Client: Which surface of peptide-methionine (R)-S-oxide reductase does this minibinder cover?

The target is: MVETPSWYKNIAKLSPLAYKVTQLSGTEEAFSSELYTNKRDGIYTCVVCNSSLFSSKHKYLSGTGWPSFYQTIDDTSVATNVDRKYGLTRTEVHCEKCKAHLGHVFDDGPRPTYLRYCINGVALRFVEN

The starting binder is: QHLPVIVRMGDEEITLDKFPKDVLKEMEKKGLELVIWENRKGNIVYGAASKETAEFLKKRLLQ

Predicted complex (target, then binder):
Amino acid sequence: MVETPSWYKNIAKLSPLAYKVTQLSGTEEAFSSELYTNKRDGIYTCVVCNSSLFSSKHKYLSGTGWPSFYQTIDDTSVATNVDRKYGLTRTEVHCEKCKAHLGHVFDDGPRPTYLRYCINGVALRFVEN
Amino acid sequence: QHLPVIVRMGDEEITLDKFPKDVLKEMEKKGLELVIWENRKGNIVYGAASKETAEFLKKRLLQ
Repeated sequence: MVETPSWYKNIAKLSPLAYKVTQLSGTEEAFSSELYTNKRDGIYTCVVCNSSLFSSKHKYLSGTGWPSFYQTIDDTSVATNVDRKYGLTRTEVHCEKCKAHLGHVFDDGPRPTYLRYCINGVALRFVEN
Repeated sequence: QHLPVIVRMGDEEITLDKFPKDVLKEMEKKGLELVIWENRKGNIVYGAASKETAEFLKKRLLQ
């Protein structure tokens, strides 16, 4: 018997787009999230389980139209999976705790890491400091 | 200078020898904002700060 995680009820409350993104590995349209331009100081949490994933301190405007971070909030917040499709290799990023799909990480970002965690804003909640 | 620049406009990206000065002046007059950073290889990257900016750049640079 599998114990039901505390965040399981939250999946039923997701908007259709948040469900498609987090549960079905979908992608929101570029520039559709208000979080792309959000410059407020705070923490970005998983929309499903509320785990802390990214800090505003690591956020930058990437020009892509998706919220972008050059670093995770800590080394346990997310996990990755290698995705190979159509001759492309991408590194998928998901919440470590609840496995919600978040987006992808690329190596074309800015100093100091040169990484770009390209994250669907609908998969995040912002908690202002 | 000796490296091409990269322009990122939503889901589109191009490389140019340099960012056109006339486009920069027009953006300044229109209040359209760019974000600039340097990638690992040393390329200067210009990113559209908003959807409006990305759409403007696509019209000016992808034709």

Consultant: Mostly loops, with a short helical stretch. Binder Gly10 makes a backbone-to-backbone hydrogen bond with target Gly63, while binder Arg8 lies against target Gly63 and Thr64 and forms a salt bridge with Asp108. Binder Val35 rests on target Leu61, and binder Trp37 on target Tyr60, Ser62 and Pro110. Binder Arg40 reaches target Thr113 and Tyr114, the backbone of binder Ala48 hydrogen-bonds to target Tyr36, and binder Lys51 and Ala54 cover target Phe31. All structures and binding effects here are computed, with no experimental test.

Client: What would you expect tryptophan in place of binder Ala48 to do to binding strength?

Consultant: Probably weaken it greatly. Ala48, on strand 4, holds target Tyr36 through its backbone, and with tryptophan the binder has no reliable placement. Such a close backbone approach may leave little room for a large ring.

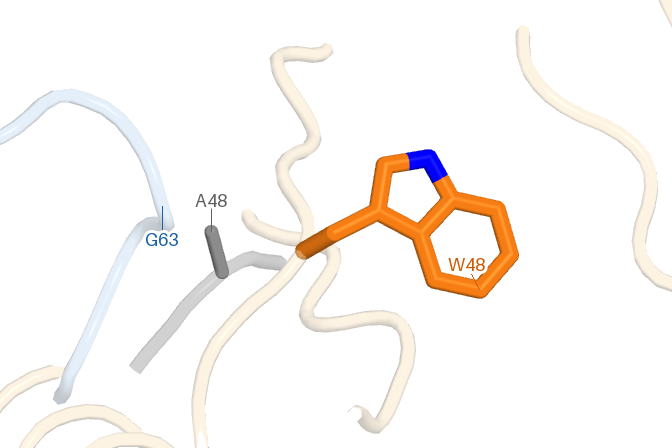
Tryptophan in place of Ala48, overlaid on the earlier pose near target Gly63, with the old side chain gray, the new one orange and the target blue. Only one of the repeated predictions is pictured each time, with dashes for its possible hydrogen bonds; the text goes by what most predictions agree on, which may be fewer bonds.

Client: Would ordering proline in place of Ser50 give me a better binder?

Consultant: No, a far worse one is predicted. This loop serine only grazes target Phe31 and Tyr36, yet the candidate's position becomes uncertain. Proline restricts the backbone and might distort the loop.

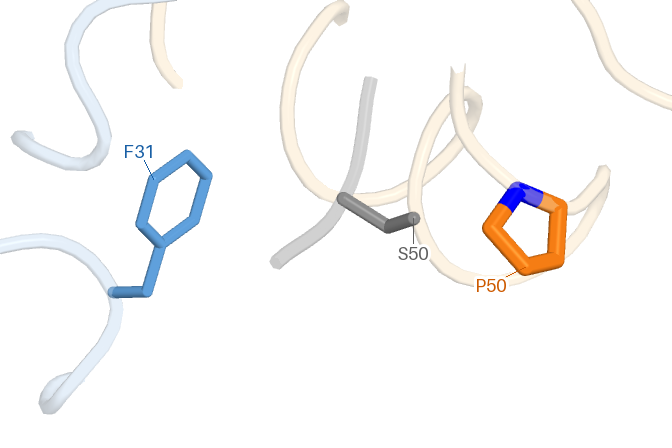
Proline in place of Ser50, overlaid on the earlier pose beside target Phe31.

Client: How do alanine in place of Met9 and lysine in place of Gly47 alter recognition of the target?

Consultant: Predicted recognition worsens sharply. Met9 on strand 1 brushes target Gly63, and Gly47 on strand 4 brushes target Ser62 and Gly63. No convincing complex emerges afterwards. Lysine may crowd that loop, but either substitution could be responsible.

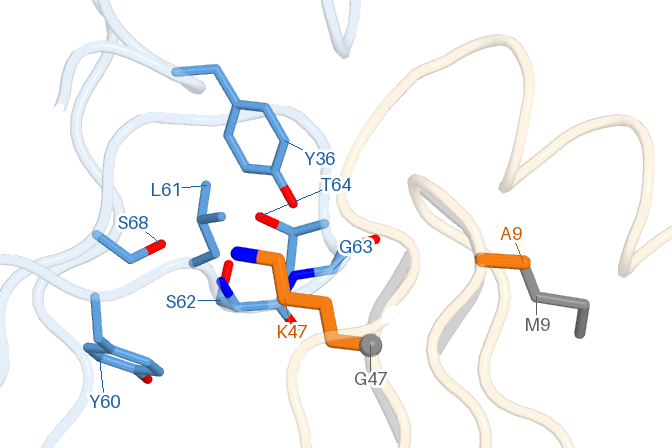
Alanine in place of Met9 and lysine in place of Gly47, overlaid on the earlier pose near target Tyr60 through Thr64.

Client: Up, down or flat: binding with glutamate in place of Arg40?

Consultant: Far down, by prediction. Binder Arg40 extends from a loop to hydrogen-bond with the backbone of target Thr113 and lean on Tyr114. With glutamate, the binder finds no dependable position. The acid cannot donate that bond, and nearby target Asp107 and Asp108 may repel it.

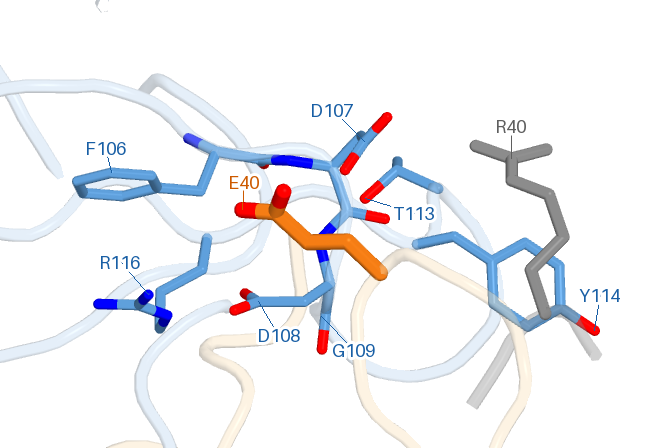
Glutamate in place of Arg40, overlaid on the earlier pose near target Asp107, Asp108, Thr113 and Tyr114.

Client: What should asparagine in place of Met9 do to binding strength?

Consultant: It is expected to weaken it greatly. Methionine's faint contact with target Gly63 does not explain why the docking becomes unreliable. Perhaps its hydrophobic side chain supports the binder's fold next to Gly10.

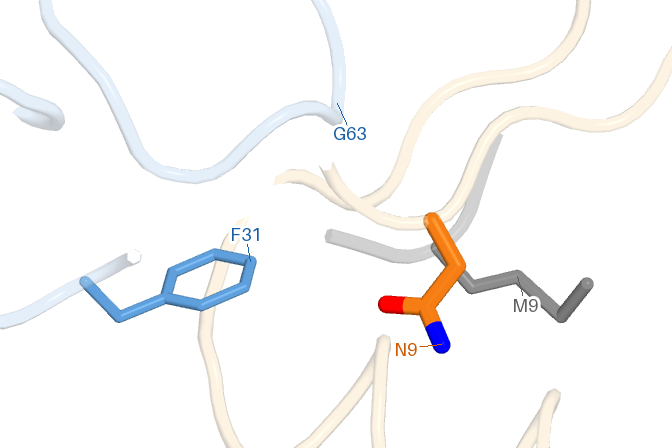
Asparagine in place of Met9, overlaid on the earlier pose with target Phe31 and Gly63.

Client: Would asparagine in place of Ser50 give me a better binder?

Consultant: Yes, a better one is predicted, and it becomes the running best. Like serine, asparagine only skims target Phe31 and Tyr36. Elsewhere, binder Glu13 comes near target Asp108, an unfavorable pairing of like charges, so the contacts do not explain the gain.

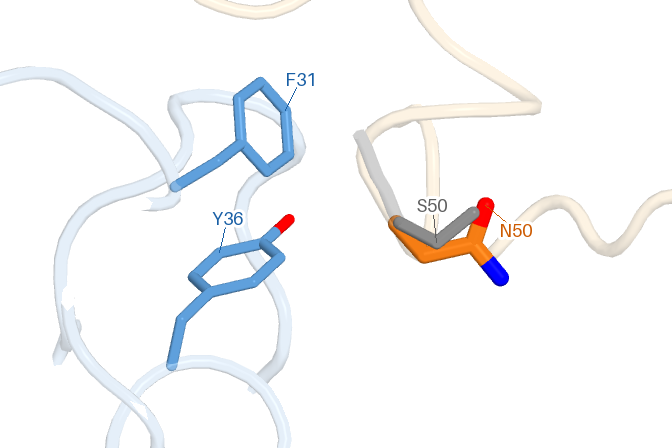
Asparagine in place of Ser50, beside target Phe31 and Tyr36.

Client: How does recognition change with aspartate in place of Ala48 and phenylalanine in place of the new Asn50?

Consultant: It is predicted to worsen greatly. The running best has a backbone bond from Ala48 to target Tyr36 and light contacts from Asn50 to target Phe31 and Tyr36; this candidate cannot be placed with confidence. A buried charge or added bulk could be at fault.

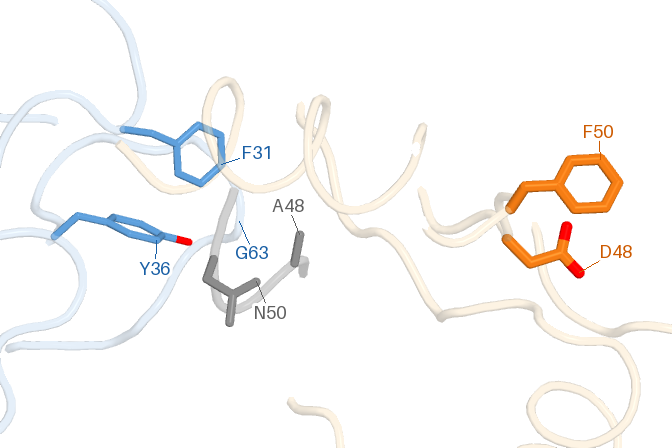
Aspartate in place of Ala48 and phenylalanine in place of Asn50, overlaid on the earlier pose near target Phe31, Tyr36 and Gly63.

Client: Is binding up, down or flat with tryptophan in place of Ala49 and methionine in place of Ala54?

Consultant: Computed binding is far down. Binder Ala49, in a loop, grazes target Tyr36, Thr37 and Leu61, while Ala54 on helix 2 sits against target Phe31. Enlarging both leaves the arrangement in doubt, possibly through crowding at either site.

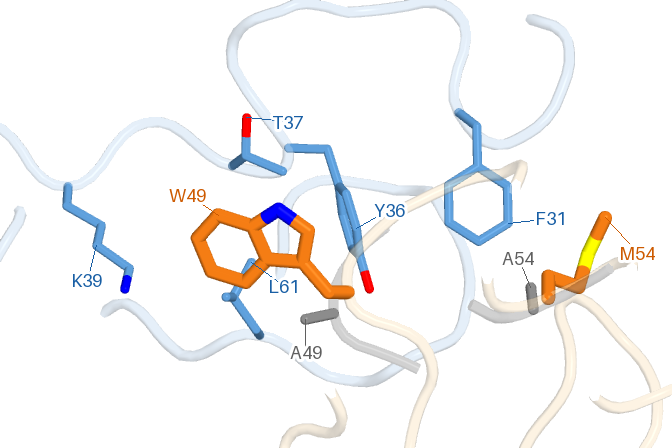
Tryptophan in place of Ala49 and methionine in place of Ala54, with target Phe31, Tyr36, Thr37, Lys39 and Leu61.

Client: What would you expect from lysine in place of Glu28 with aspartate in place of Val35?

Consultant: Stronger predicted binding, and both join Asn50 in the running best. On strand 3, aspartate keeps valine's contact with target Leu61 and adds a hydrogen bond to its backbone. Binder Glu13 also no longer sits close to target Asp108. Position 28, on helix 1, has no lasting target contact either way. The new bond is a plausible cause, though neither substitution is tested alone.

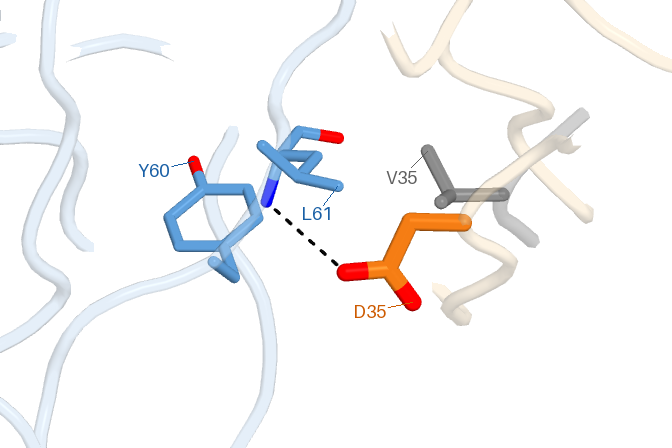
Aspartate in place of Val35, beside target Tyr60 and Leu61.

Client: Would ordering methionine in place of Ala48 improve on that?

Consultant: No, the prediction is a far worse binder. The backbone bond to target Tyr36 survives, but binder Asp35 loses its bond to target Leu61. The longer side chain may push the sheet out of position.

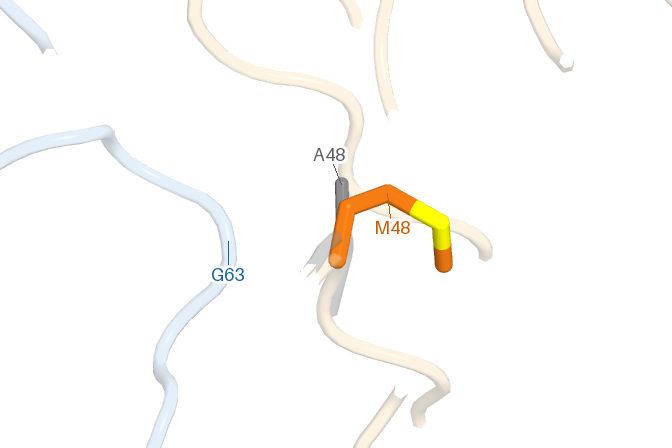
Methionine in place of Ala48, near target Gly63.

Client: How does lysine in place of Arg40 alter recognition?

Consultant: Modelled recognition is about unchanged, so arginine stays. Lysine still rests on target Tyr114 and trades the Thr113 backbone bond for a salt bridge with target Asp107. Together with the glutamate result, this suggests a long, positive side chain matters more than the particular bond.

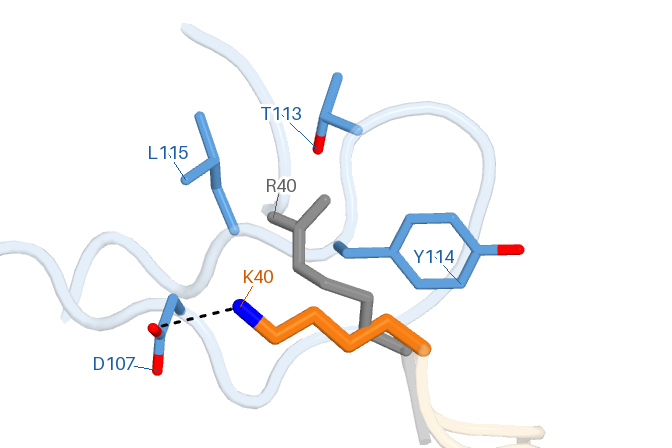
Lysine in place of Arg40, with target Asp107, Thr113, Tyr114 and Leu115.

Client: Up, down or flat: phenylalanine in place of Gly47 with tyrosine in place of Ala49?

Consultant: Predicted binding is far down. Binder Gly47 skims target Leu61, Ser62 and Gly63, and binder Ala49 lightly meets target Tyr36, Thr37 and Leu61. With two rings added, no clear binding mode appears; one or both may not fit.

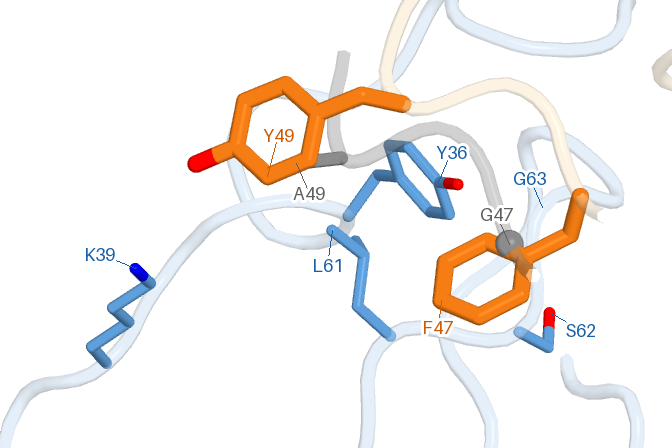
Phenylalanine in place of Gly47 and tyrosine in place of Ala49, with target Tyr36, Lys39 and Leu61 through Gly63.

Client: What would glutamine in place of both Glu38 and Gly47 do to binding strength?

Consultant: It is expected to weaken it greatly. Glu38 on strand 3 only brushes target Gly109, Pro110, Arg111 and Tyr114, and the candidate's placement is too uncertain to read new contacts. Crowding between binder position 47 and the target's Ser62 loop would fit, but position 38 may contribute.

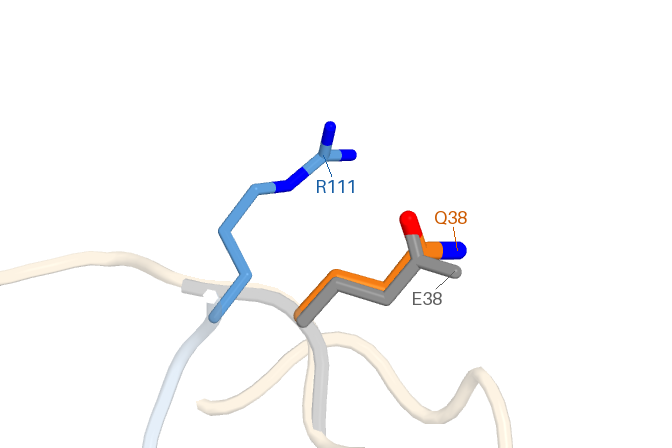
Glutamine in place of Glu38, overlaid on the earlier pose near target Arg111.

Client: Would histidine in place of Asp35 with alanine in place of Gly47 give me a better binder?

Consultant: No, a worse one is predicted. Histidine lies against target Tyr60 and Leu61 but lacks aspartate's bond to the Leu61 backbone, while alanine now presses on target Ser62. The missing bond, the extra methyl group or both could account for the loss.

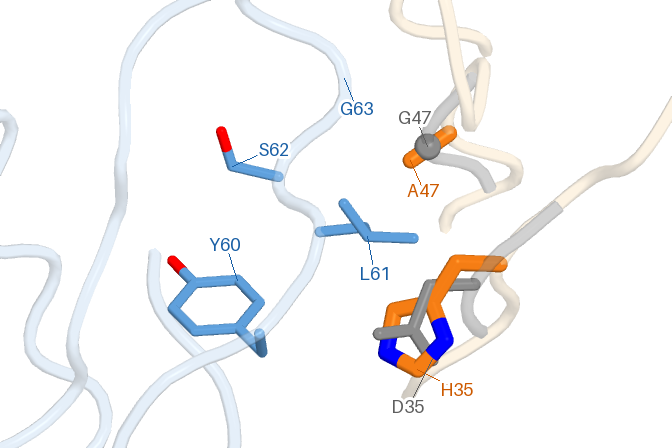
Histidine in place of Asp35 and alanine in place of Gly47, beside target Tyr60 through Gly63.

Client: How does isoleucine in place of Arg8 alter recognition?

Consultant: Predicted recognition improves, making this the running best. Arginine on strand 1 touches target Gly63 and pairs with Asp108, but also lies near the target's positive Arg116. Isoleucine gives up the salt bridge and nestles against target Gly63 and Thr64. Relief of repulsion, plus a branched side chain suited to strands, may outweigh that loss.

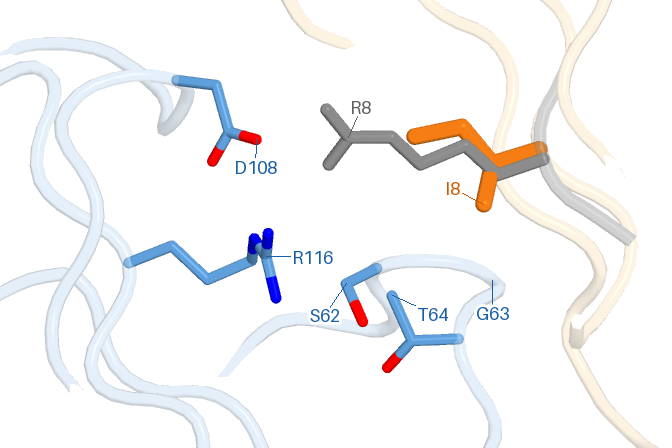
Isoleucine in place of Arg8, with target Ser62, Gly63, Thr64, Asp108 and Arg116.

Client: Up, down or flat: binding with leucine in place of Ala48?

Consultant: Far down, as computed. The backbone bond to target Tyr36 remains, but binder Ala54 loses contact with target Phe31. As with methionine, bulk here seems to disturb another part of the interface.

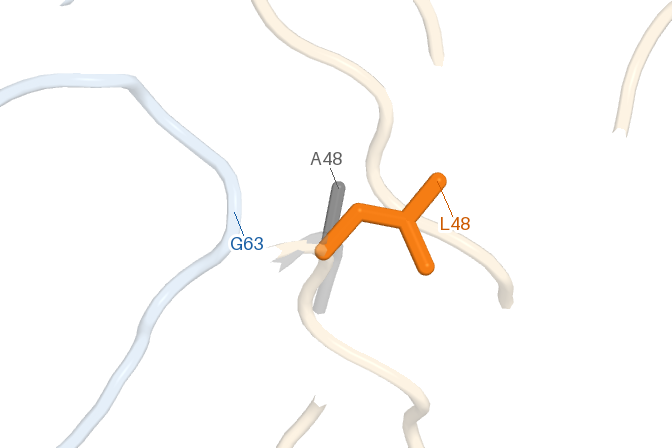
Leucine in place of Ala48, near target Gly63.

Client: Which design comes out best overall?

Consultant: The one carrying Ile8, Lys28, Asp35 and Asn50, predicted to be far better than the start, with a confidently modelled interface.

Its sequence is: QHLPVIVIMGDEEITLDKFPKDVLKEMKKKGLELDIWENRKGNIVYGAANKETAEFLKKRLLQ

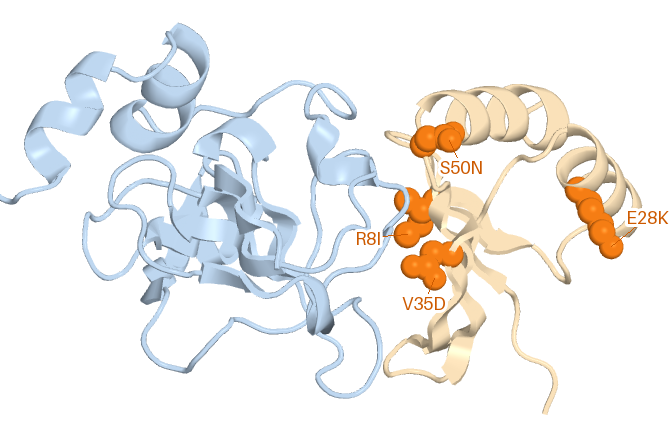
The final complex, with the target pale blue, the binder pale orange and side chains that differ from the start as orange spheres.

Client: What does this target want from a binder?

Consultant: The predictions favor a close fit along the target loop from Tyr60 to Thr64. On the binder, that means a branched hydrophobic residue at 8, the Gly10 backbone bond, and probably a hydrogen-bond acceptor at 35. Binder Trp37 supplies an aromatic surface, Lys51 and Ala54 cover target Phe31, and binder Glu33 pairs with target Lys39 in the final model, though none is tested alone. Binder position 40 favors a long, positive side chain against target Tyr114, the contact it retains in the final model, and position 50 favors asparagine for unclear reasons.

The predictions also favor keeping binder Met9 and the small Gly47, Ala48 and Ala49. The evidence against bulk is firmest at 48, since 47 and 49 change only in pairs. They disfavor glutamate at 40, proline at 50 and asparagine at 9, and suggest that a residue with little target contact is not necessarily free to change.